Designing a minibinder for a PilZ domain protein: a helix, a strand and a charged rim

The target is a PilZ domain-containing protein from Acetobacter, and the binder is a minibinder of 91 residues. The site sets a mixed chemical problem. A target helix offers small and greasy residues (Ala93, Leu96, Gly100, Ala103, Leu107), and a neighbouring strand runs from Ala113 to Val118 with two threonines in it. Around them lie charged residues: Arg40, Arg85, Arg111, Arg136, Glu37 and Glu132. A binder must cover the greasy parts, satisfy the polar ones and place its charges with care. Every structure here is modelled, and the direction of each change in binding is a computational prediction that no measurement has confirmed.

Target sequence: MEAVALMRTRYDRPRNNQTDSLLQFDSVQPSYEHSHEGMRVRRLRGFDSRTGHFPARIGDQCRLAFSAGGVALSARGATLQDVVRVVYLVKDASKLSSCGSFASDALGANRPATTVLVVEKFDRPEIEIELELIARIPEHALSA

Starting binder sequence: MRRTRTVRLRVPIAIQDGGQLVVIGFAELEVPEDMLDDDGRGNSPEFARRVLEARLAAAPPEQREAVRREYERQREINRRHGLPPLEVVIL

Backbone model:
């Protein structure tokens, strides 16, 4: 459900020439939901959190997107070691091989399922890659 | 409800090489539109098998075992965690 709504909103939404710059930063925040399949974190994008800029190289965006994923998971008591699926959304799948070392560094010994989705465009042209992570929720992370 | 239209997909071939994700090429296949959800995602076992067949046919002969190995690896992960397959979409 939310994957459908998220993708349609990002790709079908008209882009205004100028909106509030604060709203633009808010629009790249990750989102996540709980389900019986575990935790899904979406809209993981690799920008420099200090400047708001996206690195030009897809590999650098990938590294930052995984870092953001780790932060998002840790807020819910999980880690990248709990990830069972990574979904890579990319404009150009031929560039994805340059992300391999950054992905393996982030995941350590964890080898989740991998899906590559080719998208026509993102809502910002500088975005090369976006991640979705599905993670199992550790028992201790379920405590409130 | 019956669907007769098909869609032609170009799907990446991704494998693990030395523990790193590597895209080695692309495969093409034609599937009924109703094999894809509203986001254009294929998440059925039948779709996953068709994608595997297309990838094996398109992959260089020396890499076909790696393609099959990746498919089986992902199938076992999906089974273990109760996840449907999720292969490829047109978006």
């Amino acid at each position: 459900m939310e994957a459908v709504a998220l993708m349609r909103t990002r790709y079908d939404r008209p882009r205004n020439n100028q909106t509030d710059s604060l709203l633009q930063f808010d629009s790249v925040q990750p989102s996540y939901e709980h389900s019986h399949e575990g935790m899904r974190v979406r809209r993981l994008r690799g920008f420099d959190s200090r400047t708001g800029h996206f690195p030009a190289r897809i590999g650098d965006q990938c590294r930052l997107a995984f870092s953001a994923g780790g932060v998002a998971l840790s807020a819910r008591g999980a880690t990248l070691q709990d990830v069972v699926r990574v979904v890579y959304l990319v404009k150009d799948a031929s560039k994805l091989s340059s992300c391999g070392s950054f992905a393996s560094d982030a995941l350590g010994a964890n080898r989740p399922a991998t899906t590559v989705l080719v998208v026509e465009k993102f809502d910002r042209p500088e975005i090369e890659i976006e991640l979705e992570l599905i993670a199992r929720i550790p028992e201790h992370a379920l405590s409130a | 409800m019956r669907r007769t239209r098909t869609v032609r997909l170009r799907v990446p071939i991704a494998i693990q090489d030395g523990g790193q994700l590597v895209v080695i090429g692309f495969a093409e296949l034609e599937v009924p539109e109703d094999m894809l959800d509203d986001d254009g995602r294929g998440n059925s076992p039948e779709f996953a098998r068709r994608v595997l067949e297309a990838r094996l046919a398109a992959a260089p002969p020396e890499q076909r075992e790696a393609v099959r190995r990746e498919y089986e690896r992902q199938r076992e992960i999906n089974r273990r965690h109760g996840l449907p397959p999720l292969e490829v979409v047109i978006l």

In the starting model, binder strands lie against the target helix and strand, while a binder helix and the loop after it reach Arg85 and Pro112. Each step below is compared with the reference, meaning the best design so far.

The first step makes two replacements, F26V in a binder strand and I90S near the binder's end. The pair is predicted to stabilize the complex, and it becomes the reference. Phe26 packs against the target's Ala93, whereas Val26 has no lasting contact. Ile90 touches nothing steadily, and Ser90 only grazes the target's Val118. These contacts do not explain the gain, and the whole pose moves.

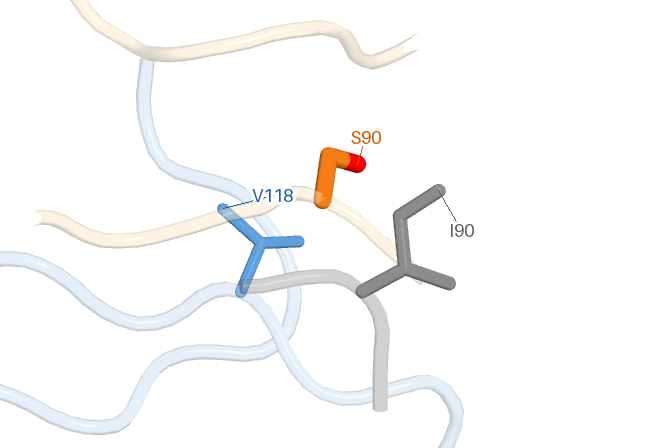
The replacement I90S beside the target's Val118, with the old side chain in gray, the new one in orange and the target in blue, and the old binder laid onto the new pose. Throughout, dashed lines are the polar contacts of just the one model drawn; the description keeps to bonds found in a majority of the models.

The next step combines Q20N in a strand, N78L in the binder helix and L86F in a loop. It ranks lower than the reference in the prediction and is set aside. Asn20 keeps its packing on the target's Gly100 and gains a hydrogen bond to Ser104. Leu78, however, replaces a hydrogen bond to the target's Arg85 with packing on Arg85 and Ala113, and Phe86 loses Leu86's hold on Thr115. One likely factor is polarity, since a leucine at 78 cannot hydrogen-bond to the arginine.

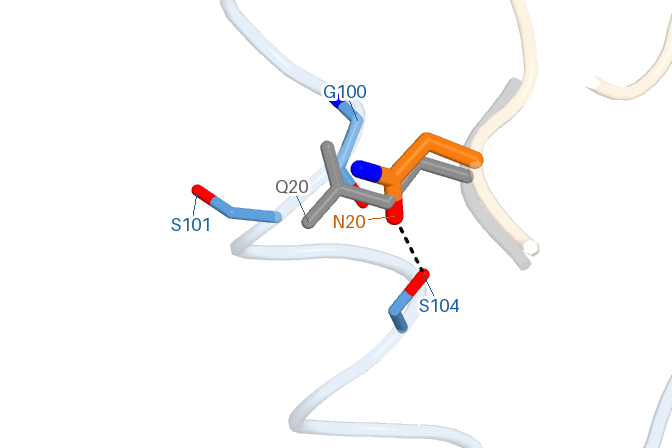
The replacement Q20N near the target's Gly100, Ser101 and Ser104.

Q20N and N78L return in the third step, now with S90I. Predicted affinity falls again, and the reference stands. Asn20 behaves as before, and Leu78 again gives up the hydrogen bond to the target's Arg85. Ile90 touches Val118 as lightly as Ser90 does. Packing by the binder's Leu83, Leu86 and Val88 also thins. The lost polar contact at 78 may contribute here too, but neither step isolates it.

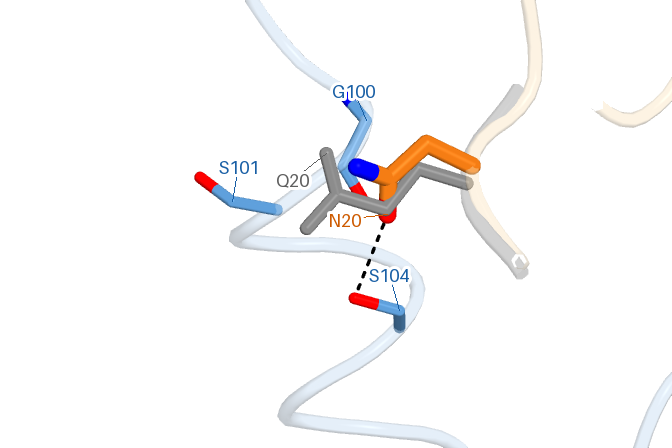
The replacement Q20N, here alongside N78L and S90I, near the target's Gly100, Ser101 and Ser104.

The fourth step pairs P12L with V88I, both in binder strands. It scores far below the reference in the prediction and is not kept. Leu12 packs on the same three target residues as Pro12: Ala93, Val116 and Val118. Ile88 keeps Thr115 and Val116 but loses Leu117. So small a change in contacts does not account for so large a predicted loss.

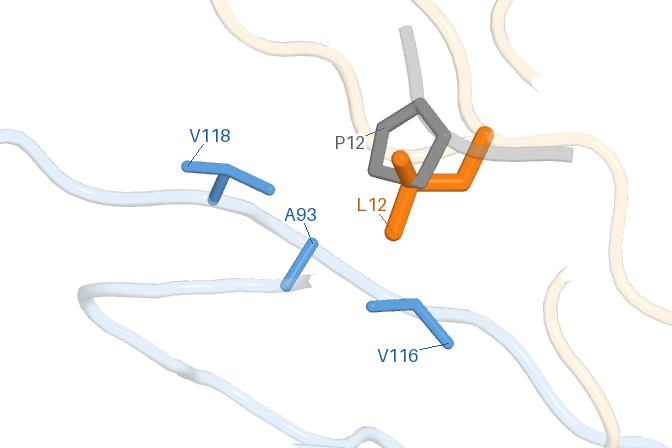
The replacement P12L near the target's Ala93, Val116 and Val118.

The fifth step brings together L21M and V88L in strands and H81Q in the helix. The trio is predicted to destabilize the complex strongly, so the reference is unchanged. Met21 keeps the target's Tyr88 and Leu96 but loses Thr114. Gln81 still packs on Val84, as His81 does. Leu88 merely brushes Val116 and Leu117, where Val88 packs firmly. The longer side chain may fit less well at 88.

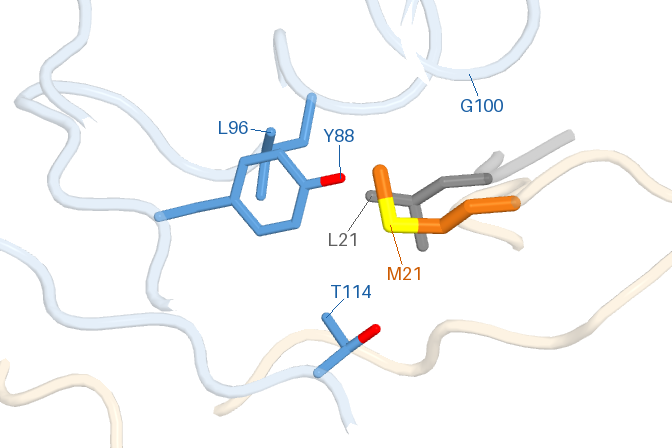
The replacement L21M near the target's Tyr88, Leu96, Gly100 and Thr114.

The sixth step makes three replacements: G19H in a loop, V26F in a strand and I77V in the helix. Together they rank higher than the reference in the prediction, and all three are carried forward. His19 makes light contact with the target's Gly100, Ser104 and Arg111. Phe26, back at its original position, now packs on Val118. Val77 keeps Ile77's packing on Pro112 and Ala113. The extra nonpolar surface at 26 may help, though no single replacement can claim the gain.

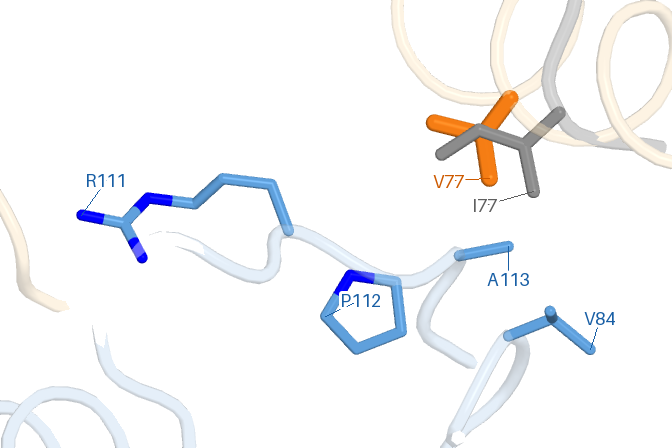
The replacement I77V near the target's Val84, Arg111, Pro112 and Ala113.

The seventh step joins A14M and F26Y, both in strands. Predicted affinity falls sharply, and the pair is dropped. Met14 packs on the target's Val116, which Ala14 only skims. Tyr26 trades Val118 for Ala93, while contacts elsewhere slip, among them the binder's Leu21 on Tyr88. The hydroxyl of tyrosine may be poorly suited to such nonpolar surroundings.

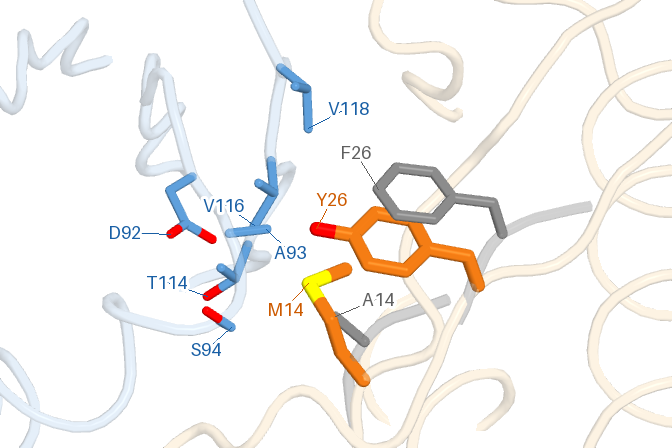
The replacements F26Y and A14M near the target's Asp92, Ala93, Ser94, Thr114, Val116 and Val118.

The eighth step combines P85D in a loop with V88F in a strand. It is expected to hurt binding badly, and the reference stays. Asp85 makes no steady contact, even with the target's positively charged Arg85 nearby. Val88 packs on the target's Val87 and Thr115, while Phe88 only grazes Arg85, Thr115 and Ile134. The larger aromatic ring may simply be too bulky here.

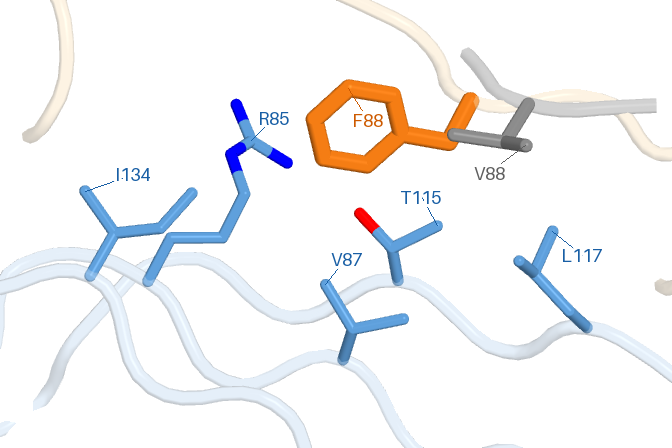
The replacement V88F near the target's Arg85, Val87, Thr115, Leu117 and Ile134, with the old binder laid onto the new pose.

The ninth step pairs L86K with V88I. It scores below the reference in the prediction and is not adopted. Lys86 forms a salt bridge with the target's Glu37, but it also sits close to Arg40, another positive charge. Its backbone hydrogen bond moves from Thr115 to Arg85. Ile88 packs on Thr115 and Leu117 instead of Val87 and Thr115. Repulsion from Arg40 may offset the attraction to Glu37.

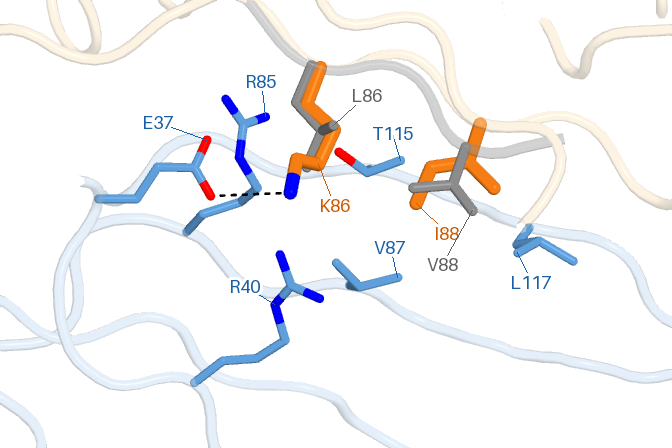
The replacements V88I and L86K near the target's Glu37, Arg40, Arg85, Val87, Thr115 and Leu117.

The tenth step combines Q74L in the helix with L86M in the loop. The prediction places it far below the reference, which remains in place. Gln74 hydrogen-bonds to the target's Thr114 and packs on it and on Ala113; Leu74 keeps only Ala113. Met86 retains the backbone hydrogen bond to Thr115 and adds packing on Val87. The likelier weak point is 74, where a nonpolar side chain cannot replace the hydrogen bonds.

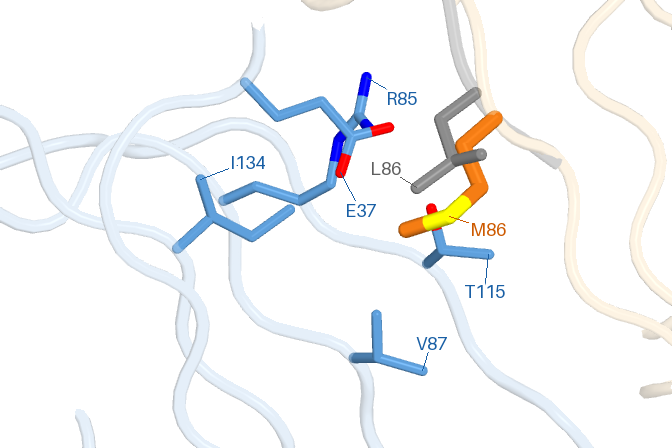
The replacement L86M near the target's Glu37, Arg85, Val87, Thr115 and Ile134.

The eleventh step makes A14I and L21V, both in strands. The pair is predicted to stabilize the complex and becomes the reference. Ile14 packs on the target's Val116, and Val21 exchanges Tyr88 for Thr114, keeps Leu96 and gains a backbone hydrogen bond with Ser97. Nearby, His19 now packs on Ala103 and Leu107. Greater nonpolar cover of Val116 may help, but Met14 offered that too in a losing pair, so it cannot be the whole story.

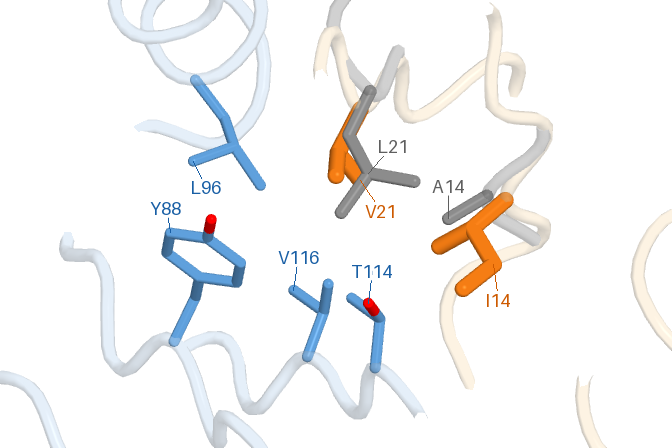
The replacements L21V and A14I near the target's Tyr88, Leu96, Thr114 and Val116.

The twelfth step gathers E70Q and R73Q in the helix and L83F in the loop. It ranks lower than the reference in the prediction and goes no further. Gln70 gains a hydrogen bond to the backbone of the target's Thr114, but Gln73 loses Arg73's bond to the backbone of Pro112. Phe83 gives up Glu37 and takes up Arg85, keeping Val84. The shorter glutamine at 73 may not reach its partner.

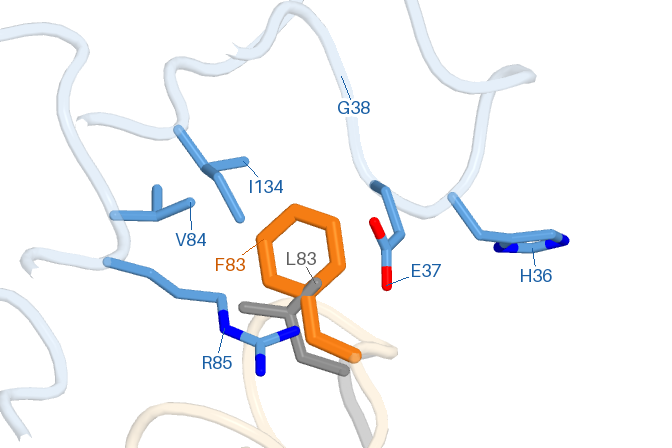
The replacement L83F near the target's His36, Glu37, Gly38, Val84, Arg85 and Ile134.

The thirteenth step combines V21A and V22P, neighbours in a strand, with H81R in the helix. Predicted affinity drops steeply, and the reference holds. The model does not settle on a reliable arrangement, so the new contacts cannot be read. In the reference, Val21 packs on the target's Leu96 and Thr114, and His81 on Val84 and Arg136. Proline is generally a poor fit within a strand, which may be part of the trouble.

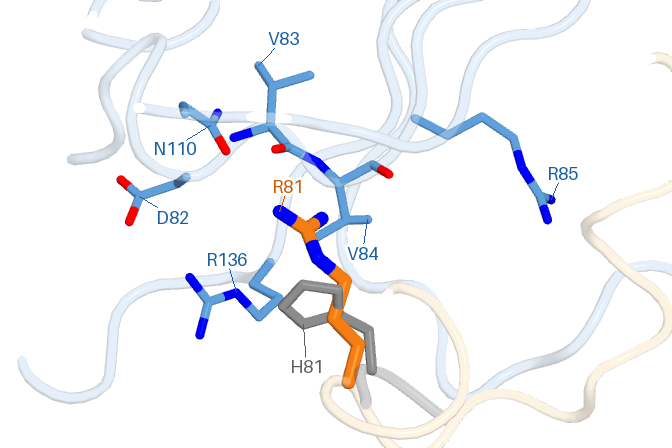
The replacement H81R near the target's Asp82, Val83, Val84, Arg85, Asn110 and Arg136, with the variant laid onto the earlier design's pose.

The fourteenth step makes F26Y, H81V and V88M. It is predicted to destabilize the complex by a wide margin and is discarded. Tyr26 loses the target's Val118 and only skims Ala93 and Ser94. Val81 keeps Val84 but not Arg136, and Met88 loses Thr115, with just a light touch on Leu117. As with the earlier tyrosine, an added hydroxyl may suit this nonpolar patch badly.

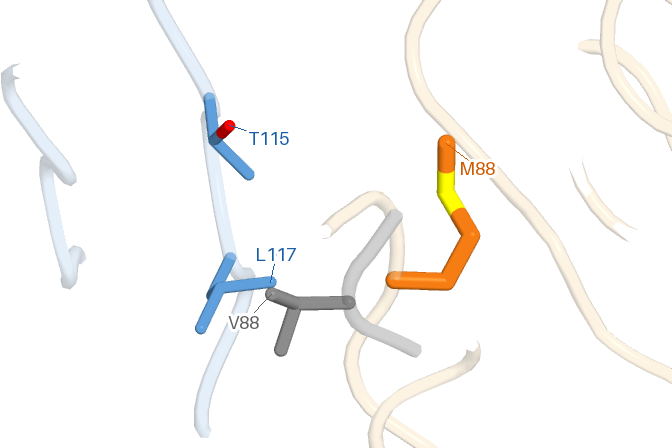
The replacement V88M near the target's Thr115 and Leu117.

The fifteenth step pairs R41E in a strand with V77F in the helix. The prediction is again much worse than the reference, which is retained. No dependable pose emerges, so only the lost contacts can be discussed. Arg41 forms a salt bridge with the target's Glu132, and Val77 packs on Pro112 and Ala113. A glutamate at 41 would turn that attraction into repulsion, a plausible cause of at least some of the loss.

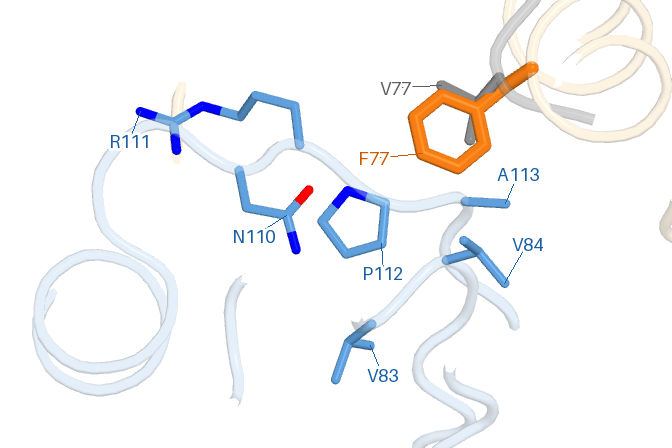
The replacement V77F near the target's Val83, Val84, Asn110, Arg111, Pro112 and Ala113.

The sixteenth step combines E70R and R73F in the helix with E87K in a strand. It is expected to hurt binding severely, so nothing is carried forward. None of the three new side chains has a steady target contact. Phe73 loses the hydrogen bond to the backbone of Pro112, which a nonpolar ring cannot make. The pose also shifts, and Val21 loses its backbone hydrogen bond with the target's Ser97.

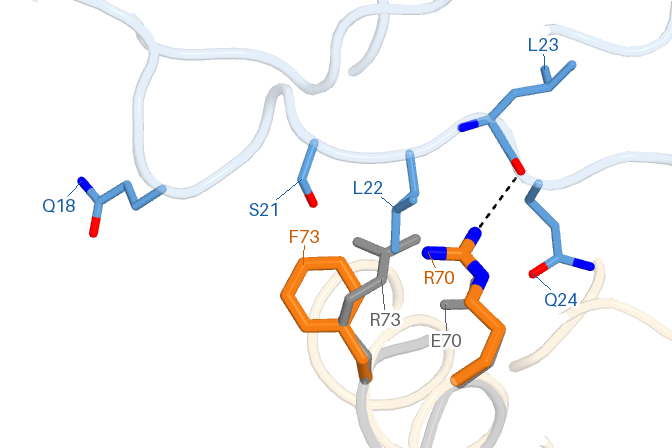
The replacements R73F and E70R near the target's Gln18, Ser21, Leu22, Leu23 and Gln24, with the old binder laid onto the new pose.

The seventeenth step makes P12V and V21T, both in strands. It scores far below the reference in the prediction and is rejected. Val12 exchanges the target's Val118 for Ala93 while keeping Val116. Thr21 only brushes Ser97 and Thr114, losing Leu96 and the backbone hydrogen bond. The more polar threonine may be less at home beside Leu96.

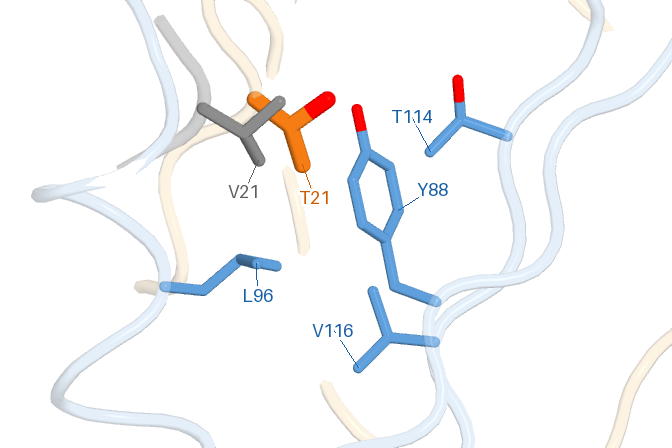
The replacement V21T near the target's Tyr88, Leu96, Thr114 and Val116.

The best design overall is therefore the one formed at the eleventh step, predicted to rank far above the start. It differs from the start by A14I, G19H, L21V, I77V and I90S, with Phe26 restored.

Final binder sequence: MRRTRTVRLRVPIIIQDGHQVVVIGFAELEVPEDMLDDDGRGNSPEFARRVLEARLAAAPPEQREAVRREYERQREVNRRHGLPPLEVVSL

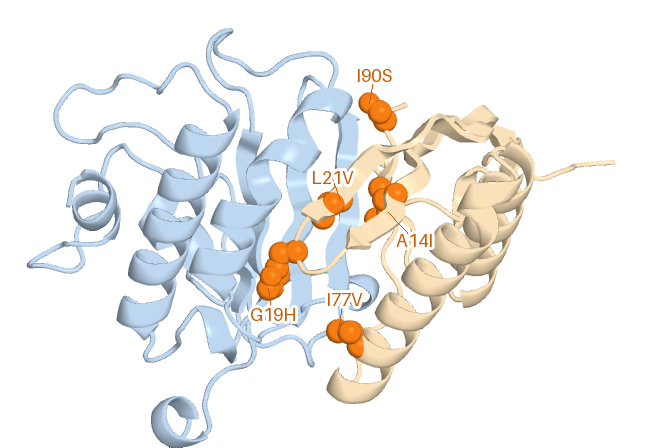
The whole final complex, with the target in pale blue, the binder in pale orange and the side chains that differ from the start shown as orange spheres.

What this target wants, so far as the predictions show, is a compact nonpolar core framed by well-placed polar groups. For the core, they favor Ile14 on the target's Val116, Val21 by Leu96 and Thr114, Phe26 on Val118, and Val77 on Pro112 and Ala113. Position 88 seems to want valine: isoleucine, leucine, phenylalanine and methionine all appear only in losing combinations. Pro12 and Leu86 are also best left alone on present evidence. At 26, tyrosine is the residue to avoid; valine once featured in a gain.

Around the core, the predictions favor Gln74 for Thr114, Arg73 for the backbone of Pro112, Asn78 for Arg85, and Arg41 for Glu132. His19 reaches Ala103, Ser104, Leu107 and Arg111 in the final model, and His81 covers Val84 and Arg136. It seems wise to avoid nonpolar side chains at 73, 74 and 78, a negative charge at 41, and proline at 22. A lysine at 86 finds Glu37 but also meets Arg40. Since every step changed several residues at once, these are leanings about single positions, not proofs.